Designing a minibinder against an ArsR family transcriptional regulator

The surface covered by this binder, on an ArsR family transcriptional regulator from Pseudomonadota, is built from strands, adjoining loops and a few helical residues. One part is polar, rich in asparagine, serine and arginine. The other offers leucine and isoleucine side chains, with glutamates nearby.

The target sequence is: MSKTFTDRLREDRRLVLLRLLSEQPGYRANSSNLHAGLYALGIAATRDDVTTDLHWLREQSLVRLESLPEVPDLTIASITSRGDDVVRGIAIVPGVRRPGPR

The starting design, a helical minibinder of 92 residues, is: ESLADKIIKILEKMLKKYGVSEKTIKKIVKVVKKFQKEFTDDPEDKNNFYVMVTVDLINYIKERGRGSLSDKQIEKEAEKLSKKNKEYFEKN

A model of the two together, with the target as the first chain:
Amino acid sequence: MSKTFTDRLREDRRLVLLRLLSEQPGYRANSSNLHAGLYALGIAATRDDVTTDLHWLREQSLVRLESLPEVPDLTIASITSRGDDVVRGIAIVPGVRRPGPR
Amino acid sequence: ESLADKIIKILEKMLKKYGVSEKTIKKIVKVVKKFQKEFTDDPEDKNNFYVMVTVDLINYIKERGRGSLSDKQIEKEAEKLSKKNKEYFEKN
Repeated sequence: MSKTFTDRLREDRRLVLLRLLSEQPGYRANSSNLHAGLYALGIAATRDDVTTDLHWLREQSLVRLESLPEVPDLTIASITSRGDDVVRGIAIVPGVRRPGPR
Repeated sequence: ESLADKIIKILEKMLKKYGVSEKTIKKIVKVVKKFQKEFTDDPEDKNNFYVMVTVDLINYIKERGRGSLSDKQIEKEAEKLSKKNKEYFEKN
């Protein structure tokens, strides 16, 4: 088997985080808003899950993260052009679920 | 000490680092707190508002260069950014 349930959950959540960012005015949101957005979509995730996914997405250059050095847990995420390409299905990044056909 | 108080102290420290006068720093903090109180009592929204205004204001100073800005211009931008971020939180 190539993927576990946990792997699929994580990949889906990462795509949804990118979509939420792409839909925001200014293409950015704080981590609390992103967590609330997942909740509104019925996706179970802890705040730690969101933080972990945002750092992973930043490592892939799909988002940029800003925070104050002394308050790193209060994070502002911005989607990059490469992250937007993933949401649109133009780019494929292993670890992010591919968007459905349109 | 609340997390909000800590974030405000960070804002003050960074403005002082960029050479903003203490008189102007006090005016900026007063304006930022005024706008925060107008929209929410929620501690999490309060904390995130202060982080976003602080990041936005410091980025403004960095992008323009401190030498190109007067204290009055920085104060006016702090008010503009506070209003913009308040409106952002009111929509979300």

All structures and binding effects described here are inferred by computation, not observed in experiments.

The binder lays its third helix across both parts of the site, from the target's Arg28, Asn30, Ser32 and Arg47 to its hydrophobic Leu68, Leu74 and Ile76. The first helix lies beside target Glu70, and the fourth passes target Arg28 and Asn33. Each step makes a mutation in the current lead, the best design so far, and the mutation is carried forward only if the variant ranks higher.

The first mutation is V51M, and the variant ranks lower than the starting design. Binder Val51, in the third helix, rests against target Leu68 and Leu74. With methionine there, the model cannot place the binder reliably. Both residues are hydrophobic, so the likely issue is shape: a compact valine may fit where a longer, more flexible chain does not.

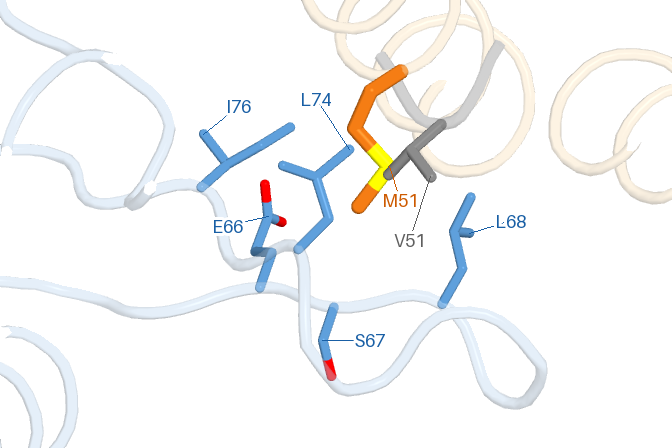
V51M is shown near target Glu66, Ser67, Leu68, Leu74 and Ile76, with the old side chain gray, the new one orange and target residues blue. Here and below, any dashes link polar atoms that lie close in one sampled model; the text goes by what most predictions agree on, which may be fewer bonds.

With E44S, predicted binding is greatly reduced. Binder Glu44, also in the third helix, forms a salt bridge with target Arg47 and both touches and hydrogen bonds to target Ser32. The serine variant has no dependable bound arrangement. Serine can hydrogen bond, but it is short and neutral, so it probably lacks the reach and charge to serve these partners.

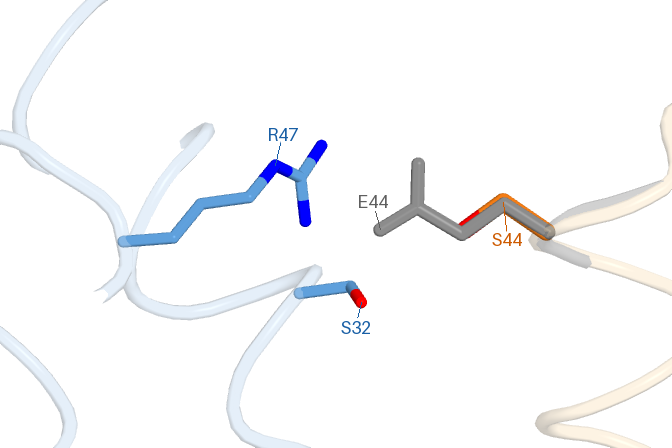
E44S is overlaid on the earlier design's pose, beside target Ser32 and Arg47.

Next, M52Q is predicted to be very damaging. Binder Met52 extends from the third helix to lie against target Ile76, and after the change the binder's position becomes uncertain. Glutamine is about as long as methionine but ends in a polar amide, which is costly to bury without hydrogen bond partners. This suggests that the position needs nonpolar character as well as length.

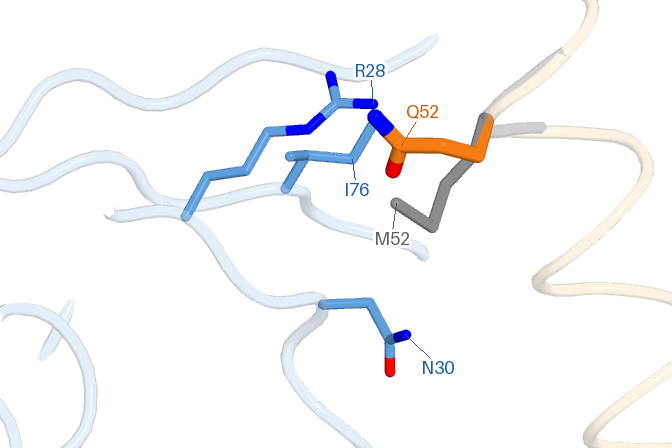
M52Q is overlaid on the earlier design's pose, with target Arg28, Asn30 and Ile76.

N92Q makes the design more likely to bind, by the model. Asn92, in the loop that ends the binder, only grazes target Gln24. Glutamine in its place hydrogen bonds to that residue and settles against target Asn33. It carries the same amide on a chain longer by a methylene group, which appears to bring both partners within reach. The N92Q variant becomes the current lead.

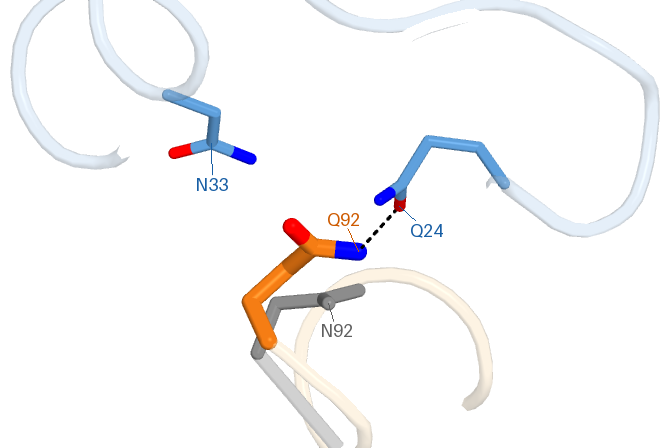
N92Q is shown with target Gln24 and Asn33.

R64K, made in this new lead, ranks far lower. Neither arginine nor lysine at this position in the binder's third helix keeps a lasting contact with the target, and both are positively charged. Elsewhere, binder Tyr88 loses its hydrogen bond to target Asn33. The effect may be indirect, but the contacts do not show how it would arise. Arg64 stays.

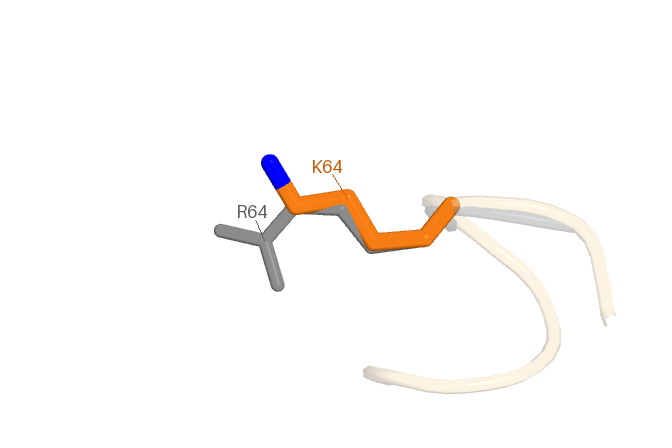
R64K is shown with no target residue close enough to draw.

The F49Y variant is far inferior by the score. Binder Phe49 belongs to the third helix but has no stable contact with the target, and with tyrosine the model finds no convincing complex. The only chemical difference is a hydroxyl group. It might disturb the binder's own packing, although the interface contacts offer no explanation.

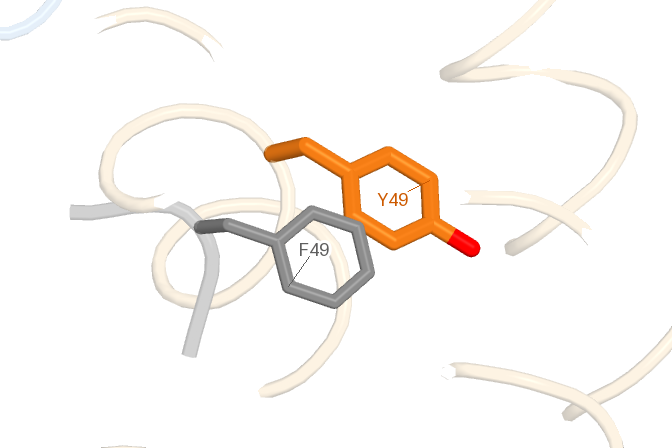
F49Y is shown without target residues, as none lies near enough.

Y88D sharply reduces predicted binding. Binder Tyr88, in the fourth helix, hydrogen bonds to target Asn33, whereas aspartate merely brushes target Pro25 and Gly26. Binder Gln92 also loses its contacts with target Gln24 and Asn33, and binder Glu44 no longer rests on target Ser32. New contacts, from binder Leu3 to target Leu74 and binder Val51 to target Ile76, do not compensate. A short carboxylate seems unable to stand in for the ring and its hydroxyl.

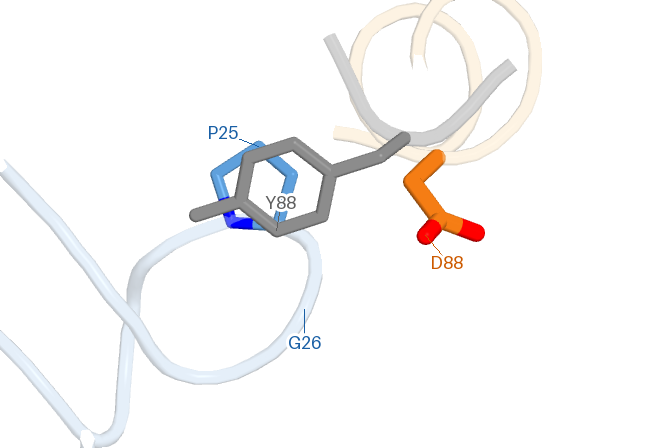
Y88D is shown near target Pro25 and Gly26, with the old binder overlaid on the new pose.

With K13N, predicted binding is improved. Binder Lys13, in the first helix, forms a salt bridge with target Glu70, while asparagine makes no persistent contact there. At the end of the chain, binder Gln92 gains a hydrogen bond to target Asn33. Exposed salt bridges often contribute little because water competes for both charges, which may be why this one is dispensable, though the source of the gain is unclear. The current lead now carries K13N/N92Q.

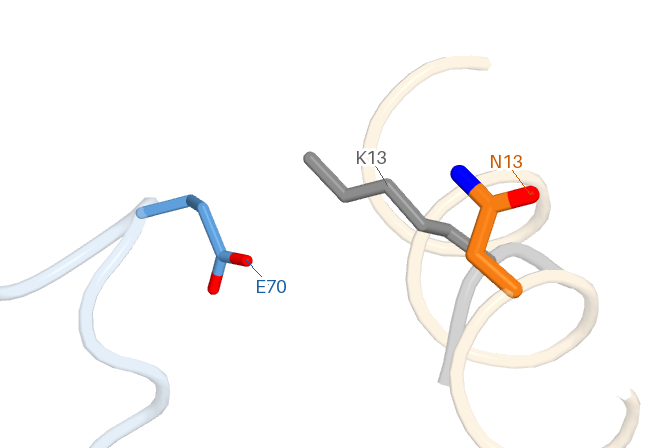
K13N is shown beside target Glu70.

D56T leaves the design much less likely to bind, by the model. Binder Asp56, in the third helix, makes a salt bridge with target Arg28, and the threonine variant cannot be positioned with confidence. Threonine removes the negative charge, and its branched side chain is not ideal in a helix. The charge may matter especially here because binder Lys84 sits near the same arginine, where an acid could ease the repulsion between them.

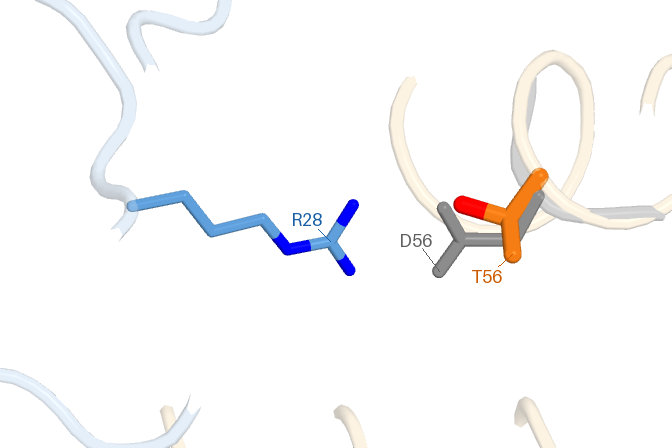
D56T is overlaid on the earlier design's pose, next to target Arg28.

The next step, N48E, ranks far below the current lead. Binder Asn48, in the third helix, lies against target Asn30. Glutamate keeps that contact and adds hydrogen bonds to the target's Asn30, including its backbone, and Asn33. However, binder Tyr88 gives up its contact with target Ala29 and its bond to the Asn30 backbone, bonding to the backbone of target Arg28 instead. Binder Glu44 also stops packing against target Ser32. The added bonds seem to come at the expense of the surrounding fit.

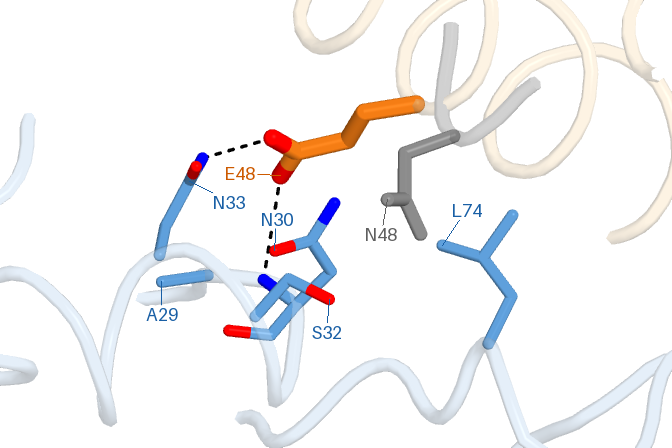
N48E is shown among target Ala29, Asn30, Ser32, Asn33 and Leu74.

Q92H is predicted to be strongly damaging. In the current lead, binder Gln92 hydrogen bonds to target Gln24 and Asn33 and leans on the latter. Histidine retains only a glancing contact with that asparagine. Although it too can donate and accept hydrogen bonds, its rigid ring probably cannot put polar atoms where the flexible glutamine does.

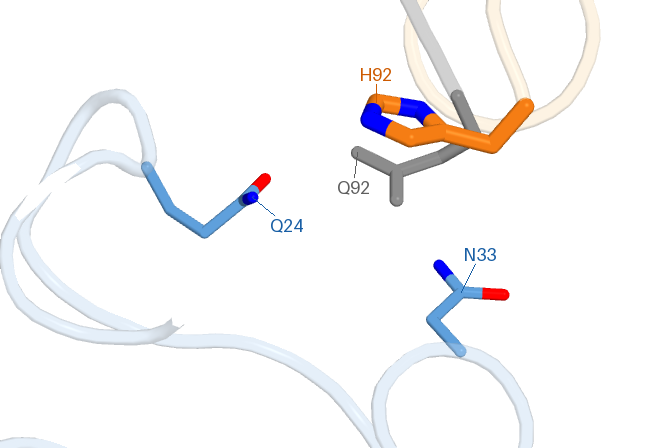
Q92H is shown with target Gln24 and Asn33.

For Y88E, predicted binding is again much reduced. In the current lead, binder Tyr88 sits against target Ala29 and hydrogen bonds to target Asn33 and to both the side chain and backbone of Asn30. Glutamate trades all this for a salt bridge with target Arg28. Binder Glu44 loses its salt bridge to target Arg47 and its packing against Ser32, while binder Val51 leaves target Leu68 and meets Ile76. Binder Leu3 and Gln92 pick up target Leu74 and Pro25, respectively. Since both acids fare poorly at position 88, the neutral ring and hydroxyl appear to suit this spot better than a charge.

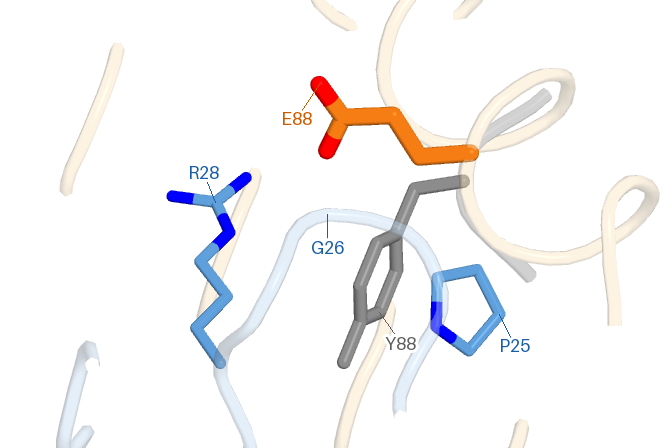
Y88E is shown near target Pro25, Gly26 and Arg28, with the old binder overlaid on the new pose.

N48S gives a design that is far inferior by the score. Serine still touches target Asn30, as the binder's asparagine does, and adds a hydrogen bond to it. Binder Asp45 gains a hydrogen bond to target Asn33, and binder Val51 meets target Ile76. Yet binder Tyr88 loses target Ala29 and the Asn30 backbone as it picks up Pro25, and binder Glu44 loses its packing against target Ser32. The same losses accompany glutamate at position 48, suggesting that asparagine has the size to let its neighbors sit well.

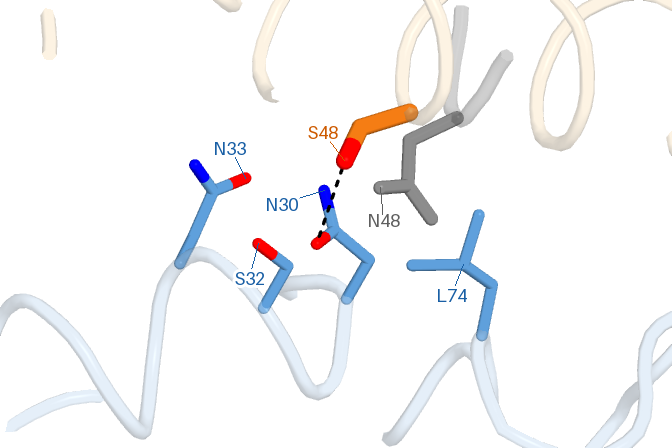
N48S is shown with target Asn30, Ser32, Asn33 and Leu74.

Q92N, which restores the starting residue, ranks lower. Binder Asn92 now manages a hydrogen bond to target Gln24, but it lacks glutamine's bond and packing with target Asn33. Together with the earlier changes at this position, this points to close contact with that asparagine as glutamine's likely advantage. The current lead keeps Gln92.

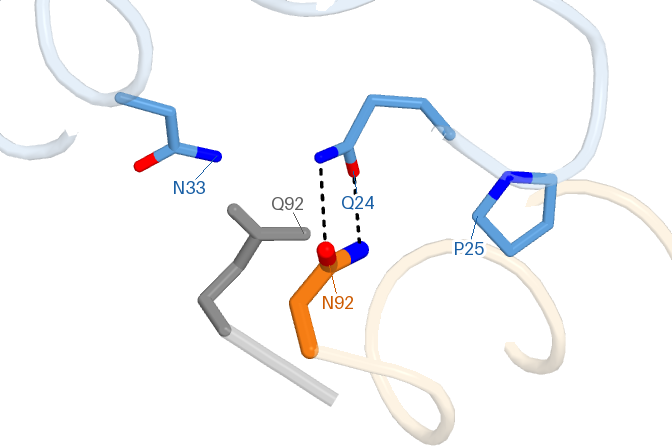
Q92N is shown beside target Gln24, Pro25 and Asn33.

By the model, the N47F variant is far less likely to bind. Binder Asn47, in the third helix, only skims target Leu74. A phenylalanine could in principle pack against a leucine, but no reliable complex emerges. The ring may be too bulky for the space, though there are no trustworthy new contacts to confirm this.

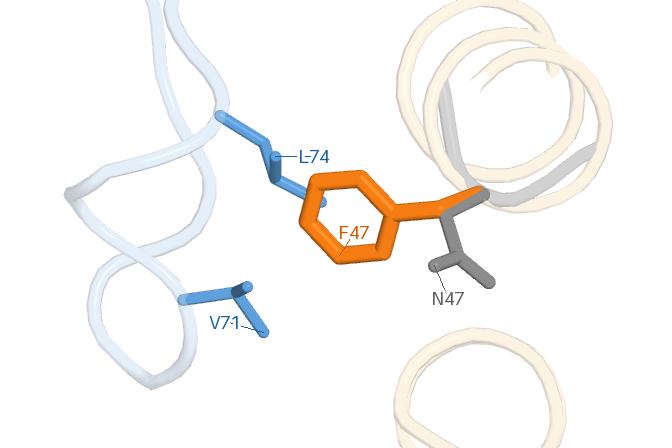
N47F is overlaid on the earlier design's pose, near target Val71 and Leu74.

I58K is predicted to be advantageous. Neither isoleucine nor lysine at this position in the binder's third helix stays in contact with the target, and elsewhere binder Gln92 loses its hydrogen bond to target Asn33 while still resting against it. The contacts therefore do not explain the gain. Lysine generally suits an exposed helix better than isoleucine, so an effect on the binder itself is possible. The mutation is kept.

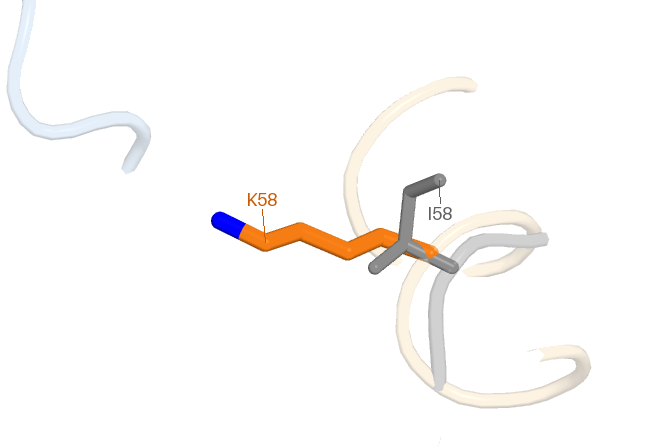
I58K is shown with no target residue near enough to include.

The best design overall carries K13N/I58K/N92Q. It ranks far higher than the start, and its interface is predicted with confidence.

Its sequence is: ESLADKIIKILENMLKKYGVSEKTIKKIVKVVKKFQKEFTDDPEDKNNFYVMVTVDLKNYIKERGRGSLSDKQIEKEAEKLSKKNKEYFEKQ

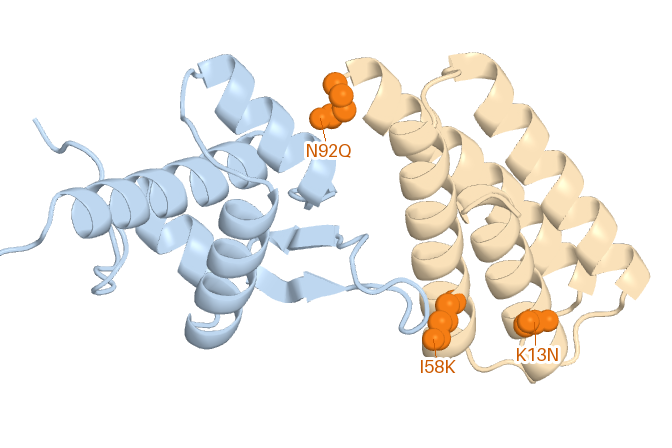
The whole final complex is shown with the target pale blue, the binder pale orange and the side chains that differ from the start as orange spheres.

For this target, the predictions favor a binder helix that combines fitted nonpolar side chains with well-placed acids. Compact Val51 and nonpolar Met52, accompanied by the untested Thr54 and Val55, cover the target's Leu68, Leu74 and Ile76. Binder Glu44 and Asp56 supply negative charges for target Arg47 and Arg28, respectively. On the polar side, the model prefers asparagine at binder position 48 against target Asn30, tyrosine at 88 to span target Ala29, Asn30 and Asn33, and glutamine at 92 to reach target Gln24 and Asn33. At binder positions without lasting target contact, it favors Asn13, Phe49, Lys58 and Arg64 over the alternatives tried.

In the binder, the predictions argue against removing either acid, lengthening the side chain at 51, making 52 polar, putting a bulky ring at 47 or replacing Tyr88 with an acid. They also disfavor adding hydrogen bonds or salt bridges where these come at the cost of the contacts made by binder Glu44 and Tyr88.